# A helical minibinder against a Propionibacteriaceae metallohydrolase

The target is a TIGR04338 family metallohydrolase: MCGVQGPDPDRDAVYDGERRLEQAVDVGALRAFGRSWQLEPEQRFRTLAAAQTFATLACLERGAAPVLVRHRAGDRKSHYSPADATIALASWGGTRLTLVHELAHHFVAEESRDQPSHGPAWRTRMLELLAHNGAPQQATFLRLAWAELELATPRPQG

The starting design is a 63-residue minibinder with three helices: MAKKSGRLSKEEIKQLRSVALNIEQSESSRGRELKKEVEKALQEFAKTGSLKALRYIMDLLTQ

Predicted structure:
């Protein structure tokens, strides 16, 4: 089977920025980037139905086609499958941050399938999803963390 | 923002979100039933891509 995954040069830096955000959210109130922060707490979905409801509302708000959310068995990471528009959540990945990460792949896949998985378009959709779904301070923090890692987040026209 | 034909308005989505998340409702039996109906309509949209069930729920919510 040929690997169809294209180049993803920003992958490590993207995940580094996400780790910085996760650590900051765990603390809640901190100083970083020359300012004070009161970050939204992590939203953890208690059930698959709650995660599905969150994803469906996000798709409706954007005018995107819906995505199905299901559990992923085993210890494997959460992922988005564009072939059947499905998000598989790892048992440890039932959080807003994880679901938004996978939803951003869905939104980029609907716009163009030639984008790097964690490229500028994906990064922009990730930030929009956080900002519009209860975590605008997390979005701003992540943007600044990524900027420090030299990752661009182009503004959407609108 | 890209537009799609038949999109729900921002206000309709906000109302659906409120009902589905039970944020501003008492835990009455009517409120629980309405939440279940909204969740069912959201599931139908997720399965089919059709807004028909959600449009029906929006009509009920405006009565």
């Amino acid at each position: 089977m040929c690997g169809v995954q294209g180049p993803d040069p920003d992958r490590d830096a993207v995940y580094d920025g996400e780790r910085r955000l996760e650590q900051a959210v765990d603390v809640g109130a901190l100083r970083a980037f020359g300012r004070s922060w009161q970050l939204e707490p992590e939203q953890r979905f208690r059930t698959l139905a709650a995660a599905q409801t969150f994803a469906t509302l996000a798709c409706l708000e954007r005018g995107a086609a819906p995505v199905l959310v299901r559990h992923r068995a085993g210890d494997r990471k959460s992922h988005y499958s564009p072939a059947d528009a499905t998000i598989a959540l790892a048992s440890w990945g039932g959080t807003r941050l994880t679901l938004v990460h996978e939803l951003a792949h869905h939104f980029v896949a609907e716009e163009s399938r030639d984008q790097p998985s964690h490229g500028p378009a994906w990064r922009t959709r990730m930030l929009e999803l956080l900002a519009h779904n209860g975590a605008p301070q997390q979005a701003t923090f992540l943007r600044l963390a990524w900027a420090e890692l030299e990752l661009a987040t182009p503004r959407p026209q609108g | 923002m890209a537009k799609k034909s038949g999109r729900l308005s921002k206000e309709e989505i906000k109302q659906l979100r409120s009902v589905a998340l039970n944020i501003e409702q008492s835990e009455s039996s009517r409120g629980r039933e309405l939440k279940k109906e909204v969740e069912k309509a959201l599931q139908e949209f997720a399965k089919t891509g059709s807004l028909k069930a959600l449009r029906y729920i929006m009509d009920l919510l405006t009565q």

The site is a target helix bearing T53, T56, L57, L60 and E61, together with the following loop, G63 to P66. From binder helix 1, I13 lies against L60 and E61, while R17 reaches L57, E61 and N133, part of another target loop. Helix 2 sets L42 on T53, T56 and L57, and F45 on T56, L60 and P66. L54 of helix 3 also meets L60, and R7, in the binder's N-terminal loop, rests on G63.

All structures and binding changes described here are computational predictions, not experimental observations. Every substitution is in the binder, and each variant is compared with the current lead, the best design so far.

## The surface around target L57 and L60

L16F, in helix 1, is predicted to bind much more weakly than the starting design. The leucine only grazes target L57, and with phenylalanine the binder cannot be placed reliably. The aromatic ring may be too bulky for the space.

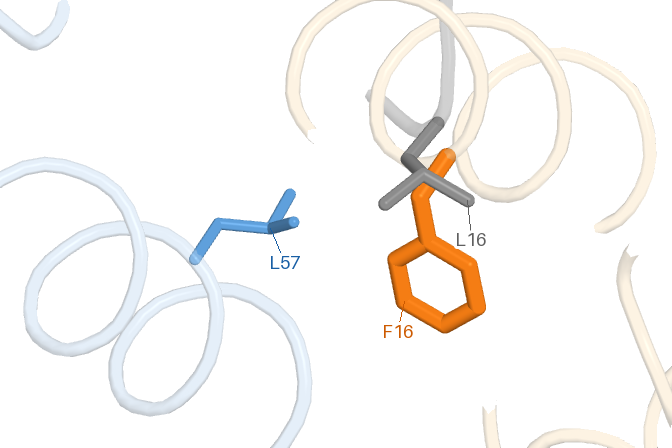
L16F beside target L57, with the old side chain in gray, the new one in orange and target residues in blue. Here and below, any dashes link polar atoms that lie close in one sampled model; a bond that most other predictions lack is treated as absent in the text.

L16A is predicted to bind more weakly, though the loss is smaller. Its placement is also uncertain. Since both larger and smaller side chains do worse, leucine may support the binder's own packing as well as brushing target L57.

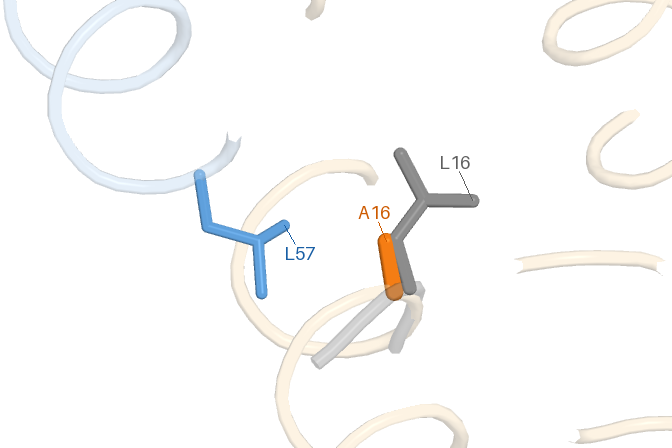
L16A beside target L57.

With F45E, in helix 2, the design is predicted to bind far more weakly. The phenyl ring covers target T56, L60 and P66, whereas glutamate yields no dependable complex. A carboxylate is probably costly to bury against this largely nonpolar patch.

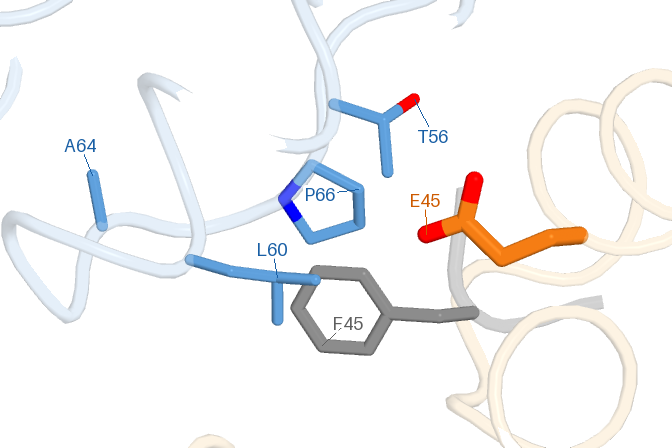
F45E with target T56, L60, A64 and P66.

R17V is likewise predicted to bind much more weakly. Arginine lies along target L57, forms a salt bridge with E61 and hydrogen-bonds to N133. Valine can supply neither polar interaction, which may explain why no clear binding mode emerges.

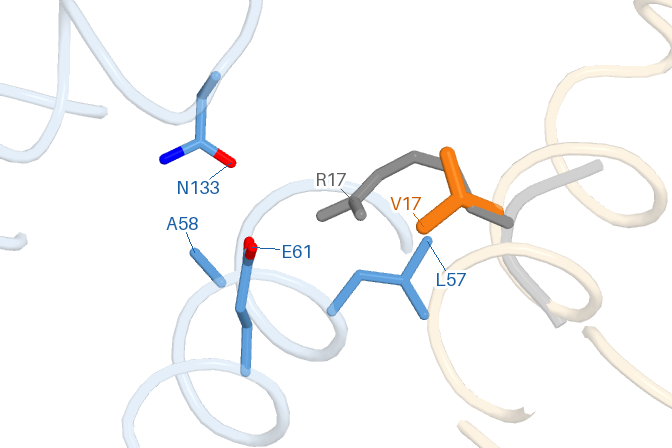
R17V with target L57, A58, E61 and N133.

## Helix 2 and the binder's N-terminal loop

A variant combining S5Y, E37L, V38S and L42A is predicted to bind more tightly and becomes the current lead. S5 has no lasting target contact, but Y5 lies across target A64, A65 and P66, a surface suited to a flat ring. A42 keeps T53 and T56, gives up L57 and makes a backbone hydrogen bond to T56. Positions 37 and 38 have no steady target contact before or after.

The binder also shifts: R7 gains target R62, I13 gains L57, and L8 forms a main-chain hydrogen bond with L60, while L54 loses its packing there. The smaller alanine may let the binder settle differently, but no single substitution can be given the credit.

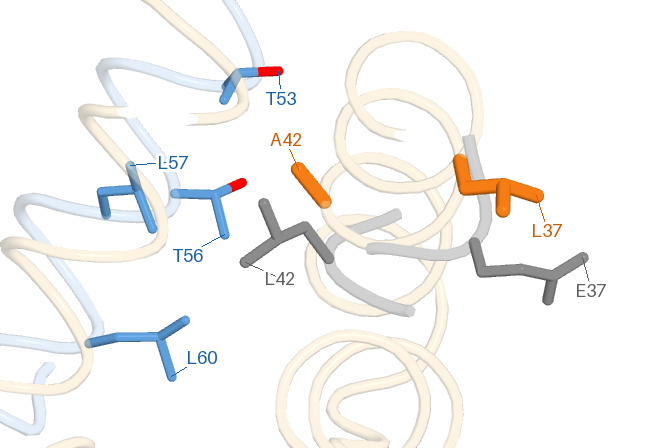
L42A and E37L with target T53, T56, L57 and L60.

Made on this lead, R7K is predicted to bind more weakly. Lysine keeps the charge and the packing against target R62 and G63, but loses the hydrogen bond to the E61 backbone. Arginine's longer reach and multiple donors probably matter more than charge alone.

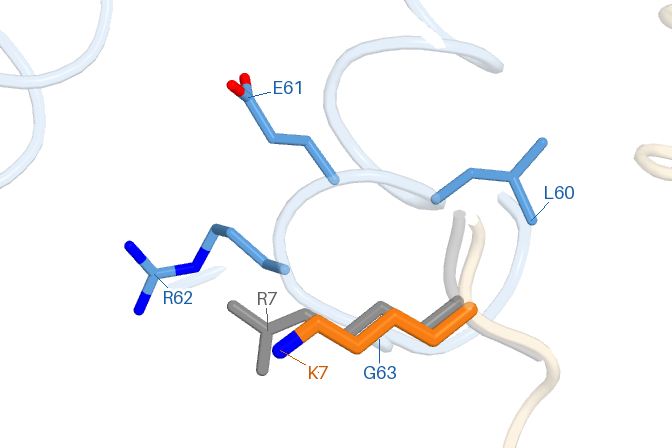
R7K with target L60, E61, R62 and G63.

## Helix 1 and its approach to the target helix

The A20V variant is predicted to bind more weakly. Alanine only skims target T53, and valine packs against it, but neighboring binder L21 loses T53 and F54, and the hydrogen bond from binder L8 to L60 disappears. The added bulk seems to gain a local contact by displacing others.

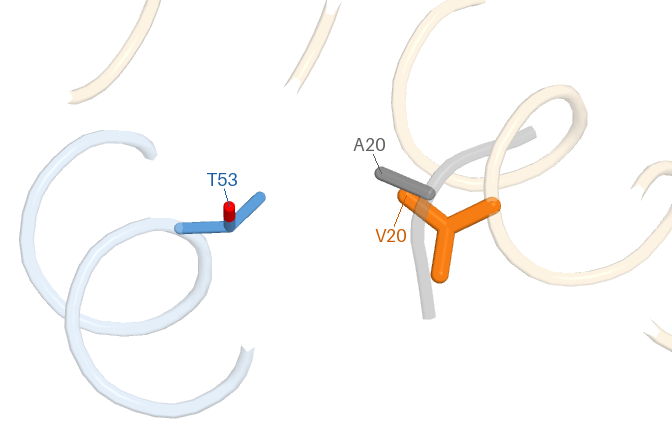
A20V beside target T53.

I13V removes only a methyl group, yet is predicted to bind much more weakly. Isoleucine spans target L57, L60 and E61, and the valine variant has no reliable placement. This lead may depend on the extra reach.

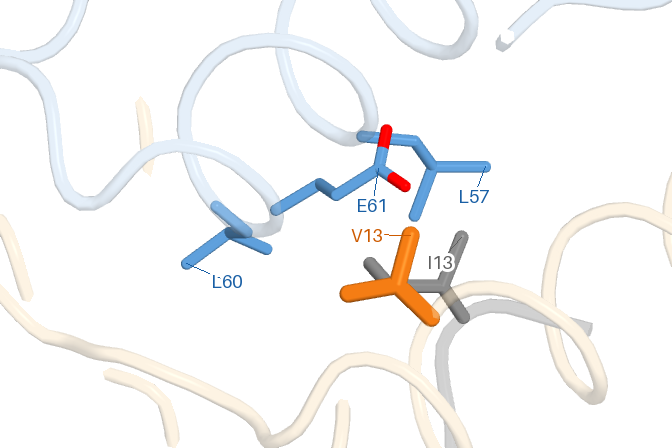
I13V with target L57, L60 and E61.

Together, R7Y, L8I, L16F and L51F give a design predicted to bind far more weakly. In the lead, R7 hydrogen-bonds to the target E61 backbone, L16 meets L57, and L8 and L51 meet L60. No trustworthy complex shows what replaces these contacts. L16F and the loss of arginine are both plausible causes, given the earlier single substitutions.

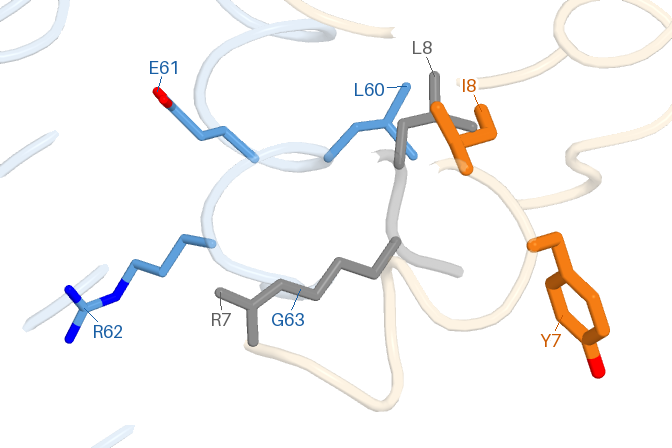
R7Y and L8I, overlaid on the lead's pose, with target L60, E61, R62 and G63.

## The side chains around target L60 and T56

L54I, in helix 3, is predicted to bind more tightly and is carried forward. Leucine here only brushes target L60, whereas isoleucine packs against it, although binder L51 loosens its own contact with L60. Branching closer to the backbone may fit the target leucine better.

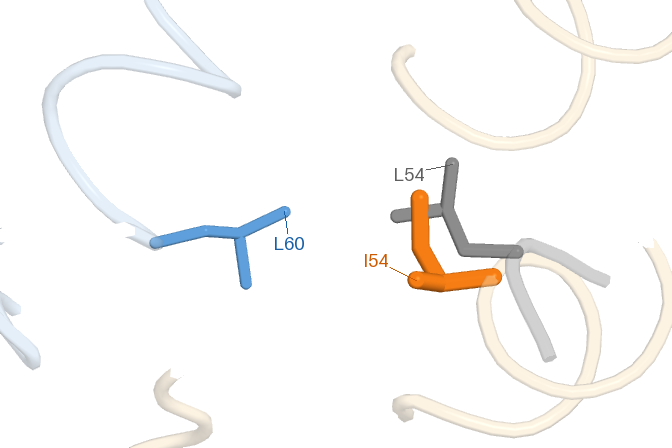
L54I beside target L60.

The combination of Y5D, L21I, R32K and A42I is predicted to bind much more weakly. It removes the ring covering target A64 to P66, reshapes the leucine on T53, F54 and L57, and enlarges the alanine beside T56. Binder R32 has no steady target contact to lose. The variant cannot be placed with confidence, so lost packing and crowding remain conjectures.

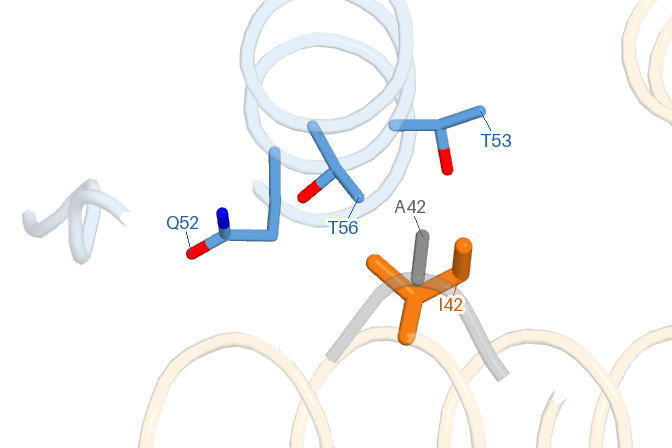
A42I with target Q52, T53 and T56.

With R7P, I13V, K36R and A42I, the design is again predicted to bind far more weakly. P7 loses the hydrogen bond to target E61 and makes only glancing contacts, V13 loses L60, and position 36 still has no steady partner. I42 adds target Q52, but binder Y5 loses A64 and binder E39 loses A49. The scattered losses appear to outweigh the local gain.

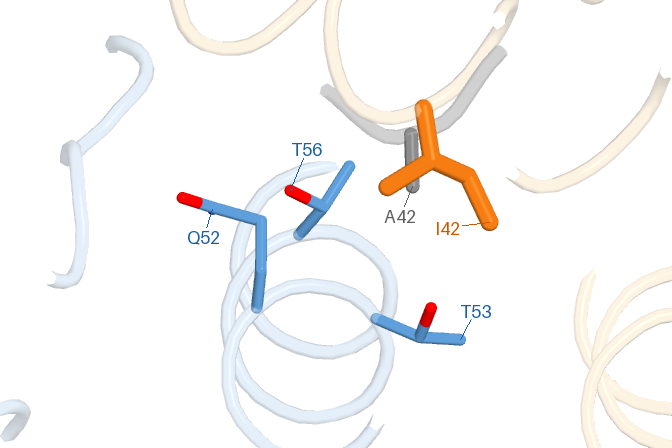
A42I beside target Q52, T53 and T56.

L51W alone is predicted to bind much more weakly. L51 now scarcely reaches target L60, so losing that contact hardly explains the result. Tryptophan leaves the complex ill-defined, perhaps because its large ring crowds the interface or the binder's core.

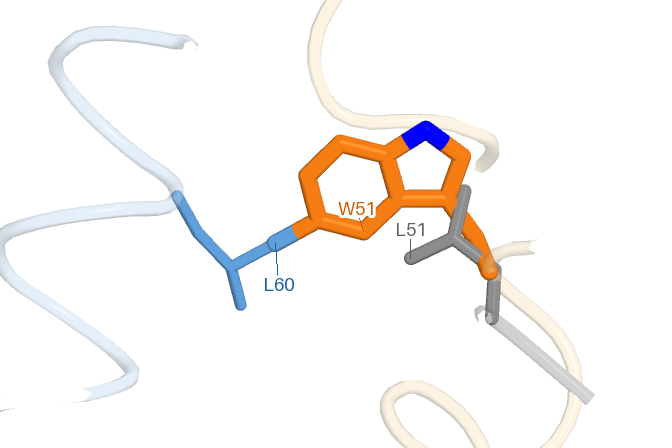
L51W beside target L60.

## The two facing loops

Y5W, L8N, A20L and G49I together are predicted to bind far more weakly. In the lead, Y5 covers the target loop, L8 packs and hydrogen-bonds with L60, and A20 and G49 lightly touch T53 and P66, respectively. The variant has no reliable placement. A polar residue at 8 and added bulk elsewhere could both contribute, the latter echoing A20V.

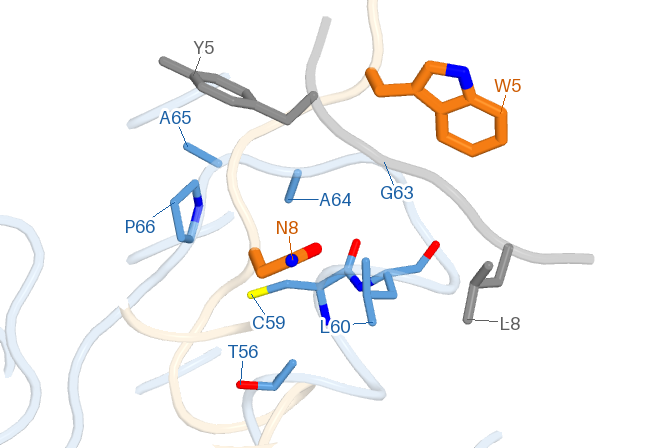
Y5W and L8N, overlaid on the lead's pose, with target T56, C59, L60 and G63 to P66.

A variant carrying R7H, L8F, A42D and K47R is also predicted to bind much more weakly. Its geometry is uncertain, but histidine may fall short of the target E61 backbone, phenylalanine may crowd L60, and aspartate brings charge where alanine fits against T53 and T56. Binder K47 has only a faint contact with target L68 to lose.

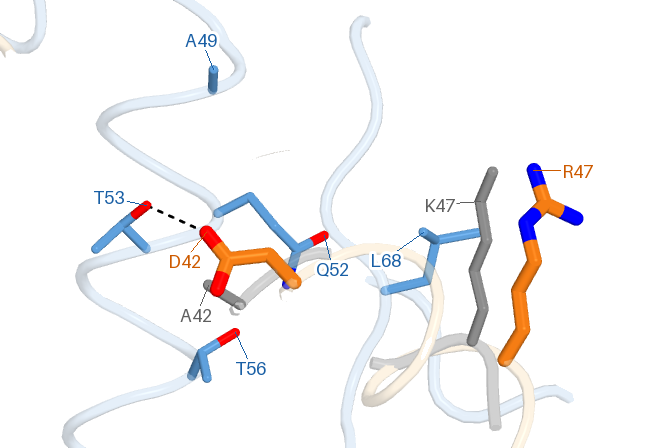
A42D and K47R with target A49, Q52, T53, T56 and L68.

When Y5H, L8K, L16P and F45Y are combined, the design is predicted to bind far more weakly. All four original residues pack against the target: Y5 on the loop, L8 on L60, L16 on L57, and F45 on T56, L60 and P66. No clear complex results. Proline may disrupt helix 1, while the other substitutions add polarity at largely nonpolar contacts.

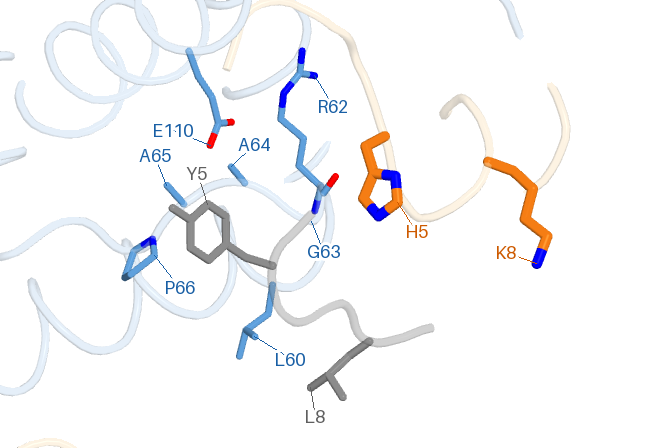
Y5H and L8K, overlaid on the lead's pose, with target L60, R62 to P66 and E110.

G6A is predicted to bind about as tightly as the current lead and is not retained. Both residues merely skim target C59, L60 and G63, so the methyl group seems to fit without adding useful packing.

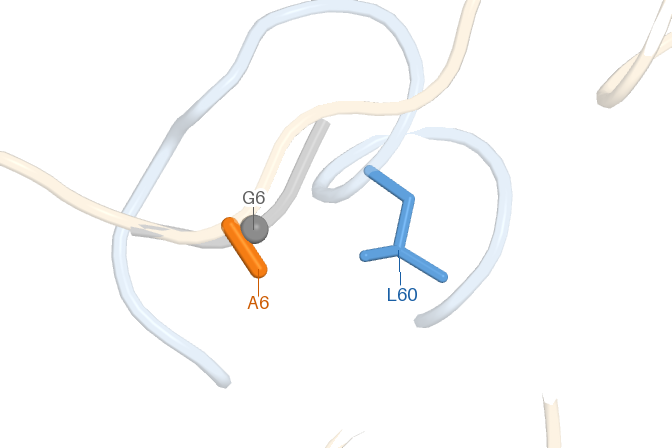
G6A beside target L60.

## Along the target helix, from Q52 to E61

Q43L, in helix 2, is predicted to bind more tightly and joins the current lead. Glutamine hardly meets target Q52, whereas leucine rests against it. Although Q52 has a polar tip, its methylene groups offer a plausible surface for a nonpolar partner.

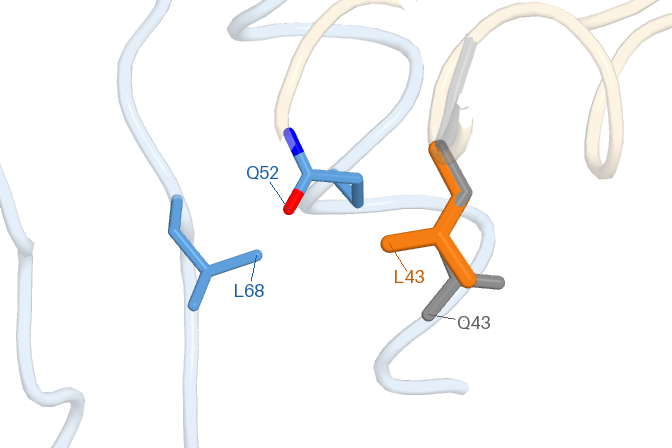
Q43L with target Q52 and L68.

Repeated on this lead, I13V leaves predicted binding about unchanged and is not retained. Valine keeps target E61 but loses L57 and L60. The lead on which this same substitution was so costly lacked L54I and Q43L, so their added packing may make the reach of I13 less critical.

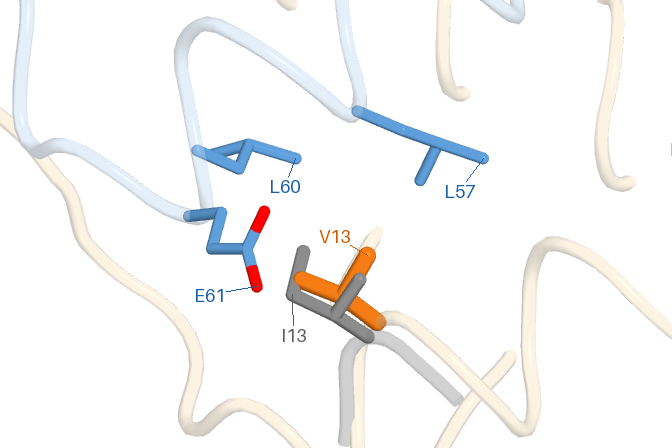
I13V with target L57, L60 and E61.

## The interface as a whole

The best design carries S5Y, E37L, V38S, L42A, Q43L and L54I: MAKKYGRLSKEEIKQLRSVALNIEQSESSRGRELKKLSEKAALEFAKTGSLKAIRYIMDLLTQ

It is predicted to bind much more tightly than the starting design, and its interface is modelled with confidence.

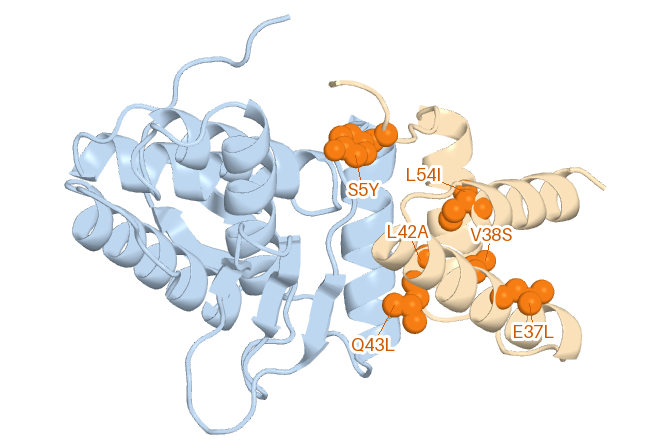
The final complex, with the target in pale blue, the binder in pale orange and side chains that differ from the start as orange spheres.

The predictions favor a binder that surrounds target L57 and L60 with nonpolar side chains of fitting size: phenylalanine at 45, leucine at 16 and isoleucine at 54. Isoleucine is the safer choice at 13, where tolerance of valine depends on the rest of the design. Leucine at 43 extends the packing to target Q52. Arginines at 7 and 17 are favored for engaging the backbone and side chain of target E61, respectively.

The favored design also has tyrosine at 5 over the target loop, leucines at 8 and 21 on the target helix, and a small alanine at 42 beside T56, although none of these positions is varied alone. The predictions argue against added bulk at 16, 20 and 51, alanine at 16, a negative charge at 45, and shortening either arginine. A new contact is not enough if it displaces the packing and hydrogen bonds on which the rest of the interface depends.